Replacing residues in a minibinder against FabG

The target is the 3-oxoacyl-[acyl-carrier-protein] reductase FabG from Alphaproteobacteria.

Target sequence: MVDKAAESMSGIDGVVCSAGITLDKLSLRITDEDWDKVIAVNLTSVFKINKSACRLMLKNKSGRIINISSVVGITGNIGQANYAASKAGIIGMSKTMALEFASRGITVNCVAPGFIDTPMIETIPEKQREHILGSIPMGRMGSPEEIASVALFLASDESRYITGQTIHVNGGMIMC

Starting minibinder: EEHRLLVAFPVDGKIYFGALVLDDDGEELSRKYYEGDEEIDPEFDEESDESVAIMRAIARLAKERVRRRRRR

The predicted pose of the binder on its target:
């Protein structure tokens, strides 16, 4: 799955599997197709990428895998049963892979963002945005850079004793 | 030494890869994009997609991180 990209780089030191898609509906209205699509893109694909990357990293006995989960995988959110399941599943899957590859110089960790400020946020009604901001102790949404910075730390040698963990990057919105 | 980072991200339900190679000075030696096994010239616009925004931030900050370690 990642073979051509890895060949172009002459190997892989780190892999970041970024955020996925949403197909939001109340639980009783989520169709099988809505469920299967979100699971396939957000969870199944991440597993396949992690598996392919680990095979390459085993040759070097070195690697860093970072999977982007979400606060929603921890708390749930109304209308997002499929998304929440996929993001929670990433955490469970990552723990198992971390255990299996720890002795081989490979770490597997997650980043769970809270609310991230993108232009897409402007489509949310102002009252709802104000409510969201009130739930964040730091009083603001995070930036893509603030997520990327944590992912890069987890990709570095400095995090070599961190594996199987989930770093929650959410301005204090939740604590676990 | 080289720093070889792969970022996987979905756009419209398809998985794309960004392949980034930097040297120890933070110089970008290579940046290529893939859809499956096909190298592509990406047209990921200035979209508000969180995954694309995070991918672009990783590429930019990776260079800064390497340079900061050198300046210590």
């Amino acid at each position: 799955m990642v073979d051509k990209a890895a060949e172009s780089m002459s190997g892989i030191d780190g892999v970041v599997c970024s955020a996925g898609i949403t197909l939001d509906k109340l639980s009783l209205r989520i169709t099988d197709e809505d469920w299967d699509k979100v699971i396939a893109v957000n969870l199944t694909s991440v597993f396949k990428i992690n598996k392919s990357a680990c095979r390459l990293m085993l040759k070097n006995k070195s690697g860093r895998i970072i999977n982007i989960s979400s606060v929603v995988g921890i708390t749930g959110n109304i209308g997002q049963a499929n998304y929440a399941a996929s993001k929670a599943g990433i955490i469970g899957m990552s723990k198992t892979m971390a255990l299996e590859f720890a002795s081989r110089g490979i770490t597997v960790n997650c980043v769970a963002p809270g609310f991230i400020d993108t232009p897409m946020i402007e489509t949310i009604p102002e009252k709802q945005r104000e409510h969201i901001l009130g739930s964040i102790p730091m009083g603001r949404m995070g930036s893509p850079e603030e997520i990327a910075s944590v992912a890069l730390f987890l990709a570095s040698d400095e995090s070599r004793y961190i594996t199987g963990q989930t770093i929650h990057v959410n301005g204090g919105m939740i604590m676990c | 030494e080289e720093h070889r980072l792969l970022v996987a991200f979905p756009v419209d339900g398809k998985i794309y890869f960004g392949a980034l190679v930097l040297d120890d000075d933070g110089e970008e030696l290579s940046r290529k994009y893939y859809e499956g096994d096909e190298e592509i010239d990406p047209e990921f616009d200035e979209e508000s997609d969180e995954s694309v925004a995070i991918m672009r931030a990783i590429a930019r900050l990776a260079k800064e991180r390497v340079r900061r370690r050198r300046r210590r």

Every structure and binding outcome described here was predicted by computation, and none was measured in an assay.

The first step, F17M, left predicted binding essentially unchanged. On the binder's second strand, phenylalanine had rested against target M1, V2 and I49. Methionine kept M1 and V2 but lost I49, which suggests that a flexible hydrophobic side chain can stand in for the ring. The starting sequence remained the working design.

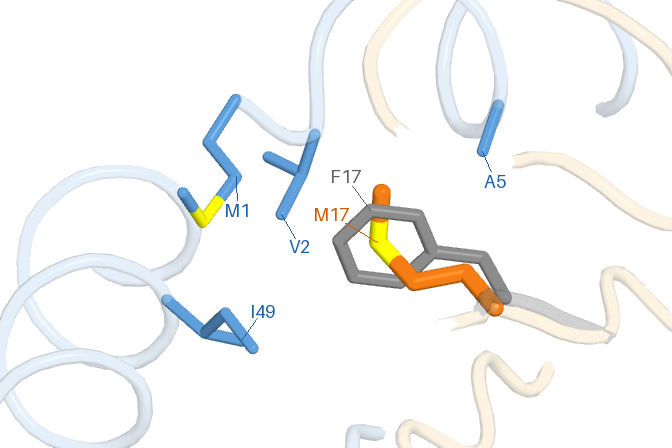
F17M beside target M1, V2, A5 and I49, with the old side chain gray, the new one orange and target residues blue. These views use one predicted model apiece and draw its polar contacts as dashes; the text goes by what most predictions agree on, which may be fewer bonds.

With L6Y+Y34R, the design ranked far worse, and both replacements were dropped. L6, on the first strand, had touched target V2, M9 and V15, whereas tyrosine lay against M9 and I12 and hydrogen-bonded to the G11 backbone. On the third strand, R34 lost the old contact with target K4 and the hydrogen bond to S8. Binder R4 also lost its salt bridge to target D13. Either replacement could have been responsible.

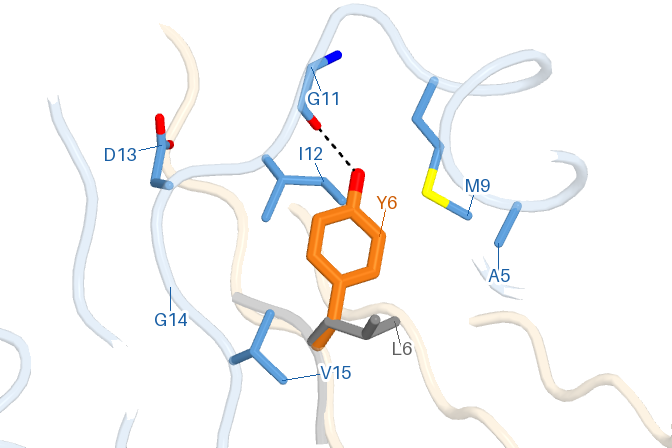
L6Y among target A5, M9 and G11 to V15.

E2K+A19G improved predicted binding and became the working design. In a binder loop, E2 had only grazed target D13, while lysine settled against it and hydrogen-bonded to target S62. A positive charge plausibly suits that aspartate better than a negative one. On the second strand, glycine gave up most of alanine's contact with target M9. The lysine offers the readier explanation, but neither replacement was tested alone.

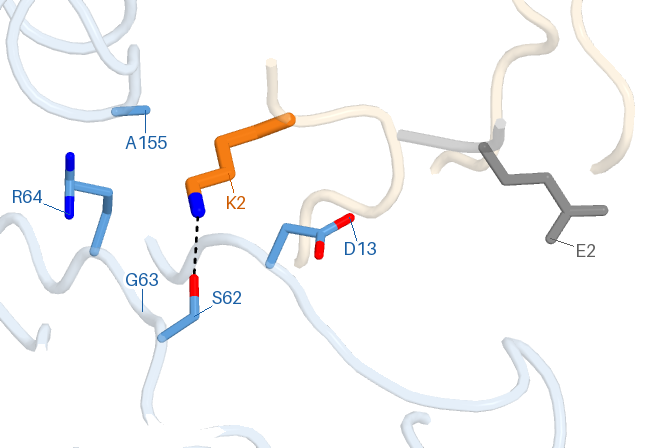
E2K near target D13, S62 and R64, with the old binder laid onto the new pose.

Y34F was predicted to be harmless, though no help, and was not kept. Phenylalanine still lay against target K4 and A5, but it lacked the hydroxyl that had bonded to S8. That hydrogen bond therefore seemed dispensable.

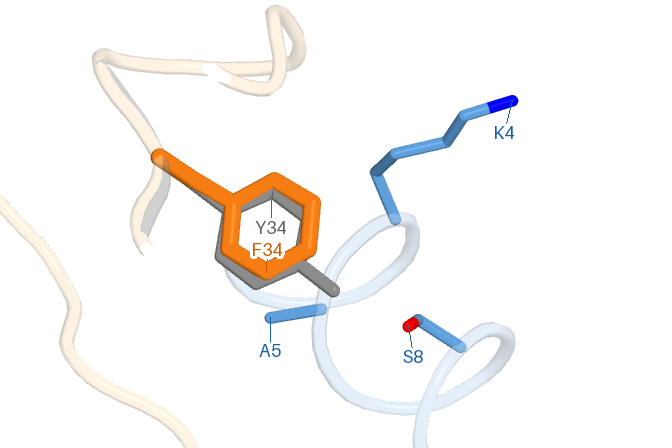
Y34F next to target K4, A5 and S8.

For R4Y, the predicted effect was strongly negative, so arginine stayed. Tyrosine touched the same target stretch, M9 to D13, and preserved the first strand's backbone pairing with D13 and G14. It lost the salt bridge to D13 and the hydrogen bond to the S10 backbone. Covering this loop was apparently not enough without arginine's charge and hydrogen bonding.

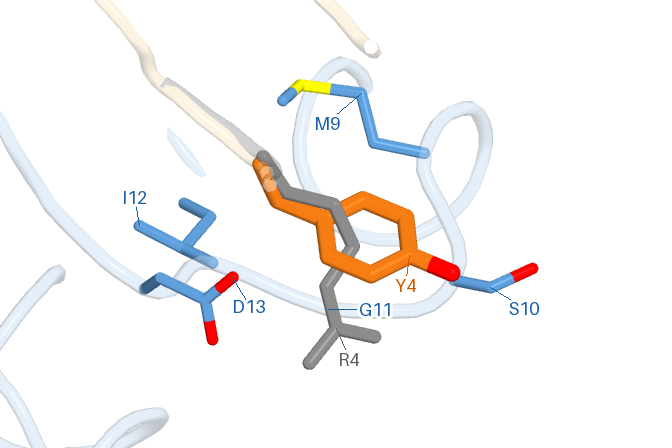
R4Y along the target stretch from M9 to D13.

The design carrying A57V+R65Q ranked worse and was set aside. Both positions lie on the binder's helix. Valine added target A148 to alanine's contacts with P144 and E145, but binder E50, A53 and I54 lost their respective contacts with target I116, P144 and I147. Glutamine stayed against target L152 while losing arginine's hydrogen bond to S156 and salt bridge to E158. Crowding, lost polar bonds or both may have contributed.

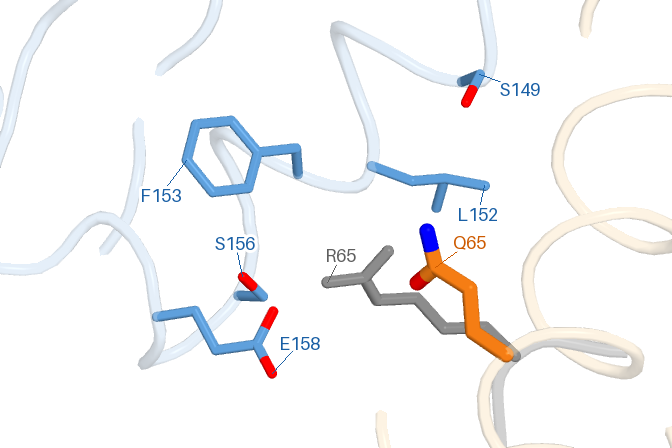
R65Q near target L152, S156 and E158.

P10T was predicted to be helpful and joined the working design. Proline, on the first strand, had leaned against target A19, G20 and I21. Threonine kept A19 and hydrogen-bonded to the G20 backbone, while binder A8 gained backbone pairing with target A19. Unlike proline, threonine has a hydroxyl and a free backbone NH and is well suited to strands, so it probably let the pairing between the proteins run further.

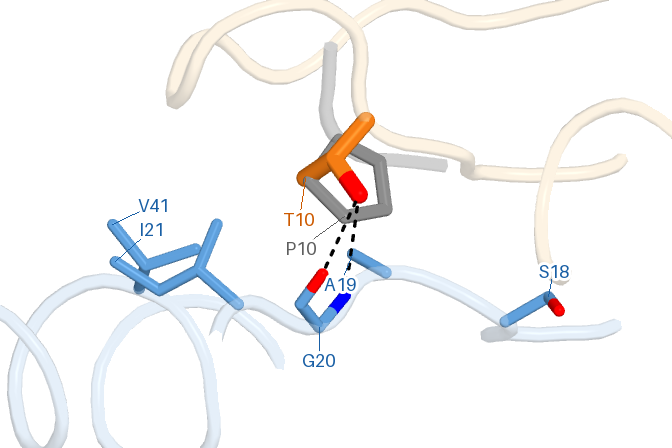
P10T beside target S18 to I21 and V41.

After S48A, predicted binding was about the same, and serine was retained. This binder loop residue had touched target M120 and made a backbone hydrogen bond to T118. Alanine had neither contact and only brushed P119, so the loop's hold here appeared to matter little.

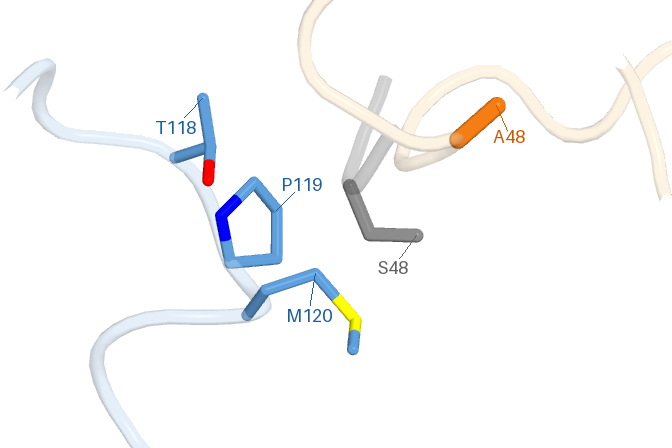
S48A facing target T118, P119 and M120.

R4F+A8L sharply reduced predicted binding and was discarded. Like tyrosine before it, F4 lost the salt bridge to target D13 and the hydrogen bond to the S10 backbone. L8 gained side-chain contacts with target C17, A19 and I49 but lost the backbone pairing with A19. Given the R4Y result, removing arginine may have been enough to explain the drop, leaving leucine's own effect unknown.

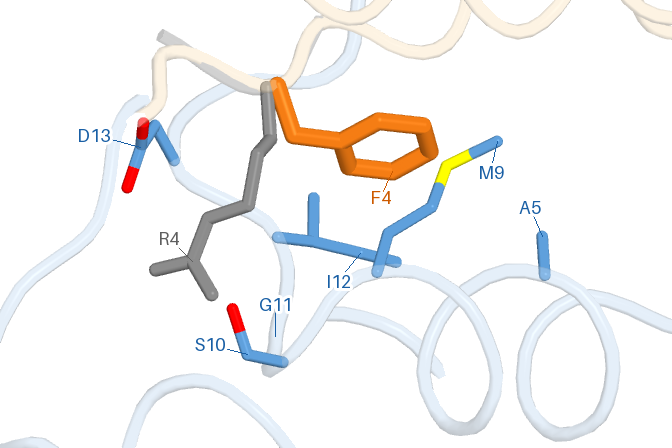
R4F beside target A5 and M9 to D13.

The combination A53E+R72Q ranked about level with the working design and was not adopted. Glutamate on the binder's helix touched target P144, as alanine had. Position 72, the binder's last residue, made no lasting contact with the target as either arginine or glutamine. Neither position seemed demanding.

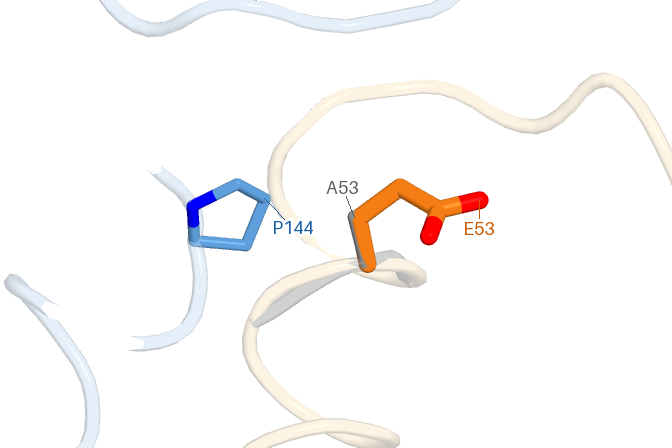
A53E next to target P144.

A57L+R72Q ranked far worse, leaving the working design as it was. Leucine touched target P144 and E145, just as alanine had, but binder A53 and I54 both lost P144. Residue 72 again stayed clear of the target. Since R72Q had been tolerated in the previous step, A57L was the likely cause. As with valine, extra bulk at 57 may have displaced the neighboring part of the helix.

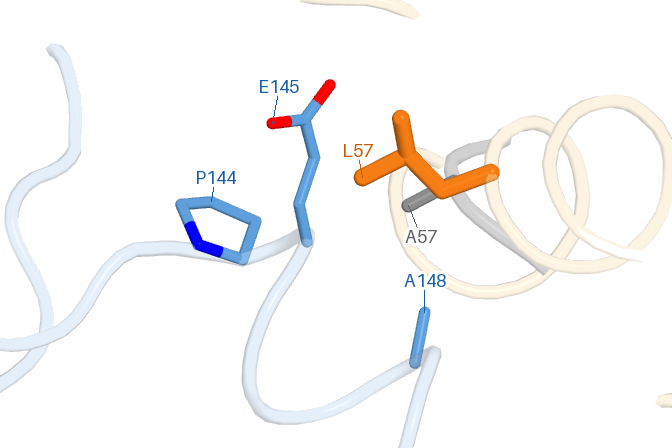
A57L against target P144, E145 and A148.

A53L had no appreciable predicted effect and was not carried forward. Leucine kept the contact with target P144 and also reached T118. Position 53 had now accepted both a charged and a larger hydrophobic side chain, suggesting that it had room to spare, although it sits only one helical turn from 57.

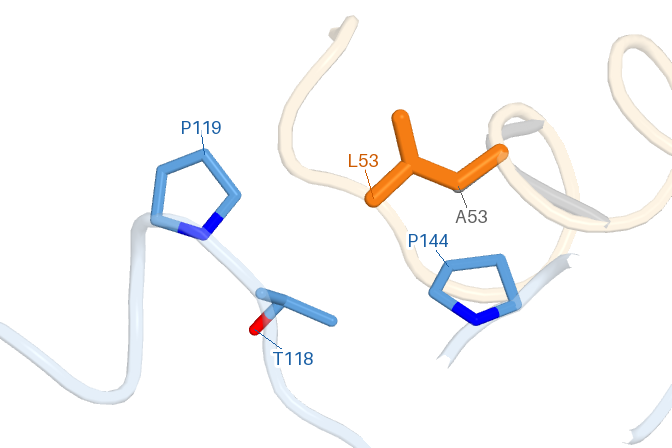
A53L near target T118, P119 and P144.

L6Q was predicted to be harmful, so leucine remained. In the working design, L6 nestled among target V2, A5 and I12. Glutamine preserved the backbone pairing with G14 and V16 but lost A5, and binder D37 lost its hydrogen bond to the backbone of target K4. A polar amide was probably a poor match for these nonpolar surroundings.

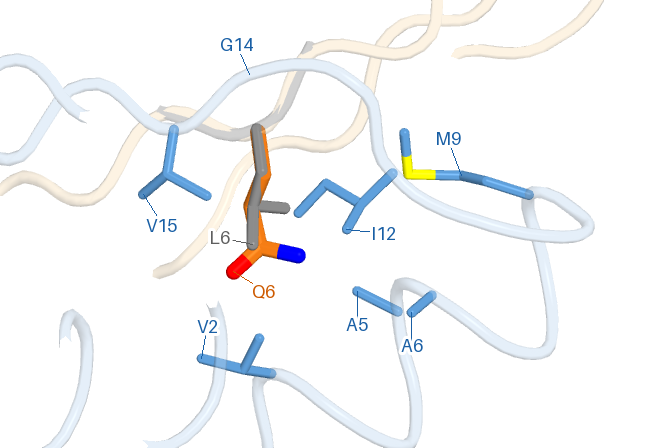
L6Q among target residues including V2, A5, M9 and I12.

With G19Y+S51L, predicted binding fell steeply, and neither replacement was kept. Where glycine had scarcely met target M9, tyrosine pressed against it and hydrogen-bonded to the G11 backbone. Meanwhile, binder R4 and V21 both lost M9, so the ring may have intruded on their space. On the helix, L51 added target A19 to serine's contact with S18. The harm could not be assigned to one replacement.

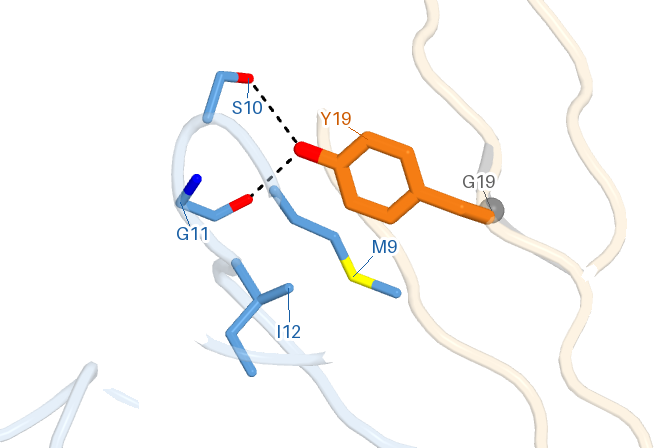
G19Y beside target M9, S10, G11 and I12.

The predicted effect of L6Y+F9T was strongly negative, and the pair was rejected. Y6 lost target V2, gained M9 and hydrogen-bonded to the backbones of A5 and G11, while binder R4 lost M9 and binder F17 lost target I49. Position 9, on the same strand, had little contact with the target before or after, though threonine could have affected the binder's own fold. Both designs containing L6Y had ranked far worse, which cast suspicion on the bulky ring without isolating it.

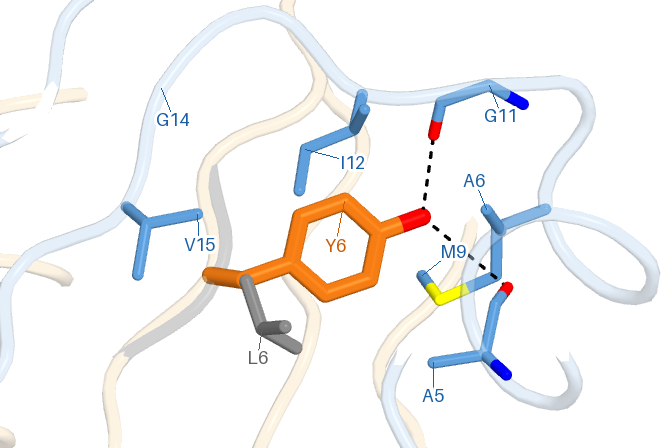
L6Y among target residues including A5, M9, G11 and I12.

S48M left predicted binding much as it was and was not adopted. Methionine kept serine's contact with target M120 but lost the backbone hydrogen bond to T118. Together with the alanine result, this suggested that the loop position was indifferent to side-chain size over this range.

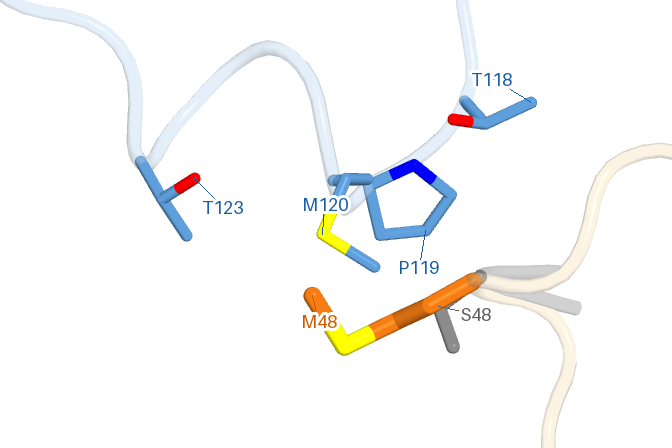
S48M near target T118, P119, M120 and T123.

The best design overall carried E2K+A19G+P10T. It ranked better than the starting sequence, and its interface was predicted with confidence.

Final minibinder: EKHRLLVAFTVDGKIYFGGLVLDDDGEELSRKYYEGDEEIDPEFDEESDESVAIMRAIARLAKERVRRRRRR

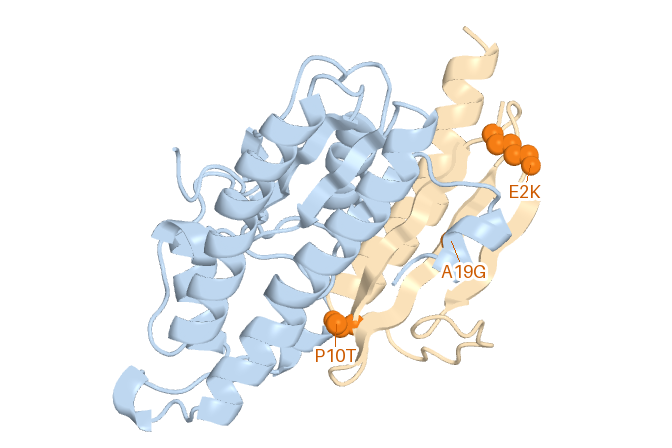
The final complex, with the target pale blue, the binder pale orange and the side chains that differ from the start as orange spheres.

Against this target, the predictions favor a binder whose first strand pairs its backbone with the target, through positions 4, 6 and 8, from D13 to A19. Along that strand they favor arginine at 4 for the salt bridge to target D13, leucine at 6 for the nonpolar patch around V2, A5 and I12, and threonine over proline at 10, next to G20. Lysine at 2 and glycine at 19 were favored as a pair, although the lysine's contacts were not evident in the final model.

The binder's helix supplies the other main surface. In the model, I54, I58, L61 and A62 cover target residues between P144 and L152, while R60 and R65 form salt bridges with target E145 and E158. Of these, only R65 was replaced, and never alone. A small side chain appears to be preferred at binder position 57, whereas 17, 34, 48, 53 and 72 each tolerated some variation without predicted gain.

The predictions argue against an aromatic residue at binder position 4 and glutamine at 6. Less certainly, since the evidence came from paired replacements, they also disfavor tyrosine at 6 or 19 and added bulk at 57, where new contacts or larger side chains came with the loss of neighboring contacts.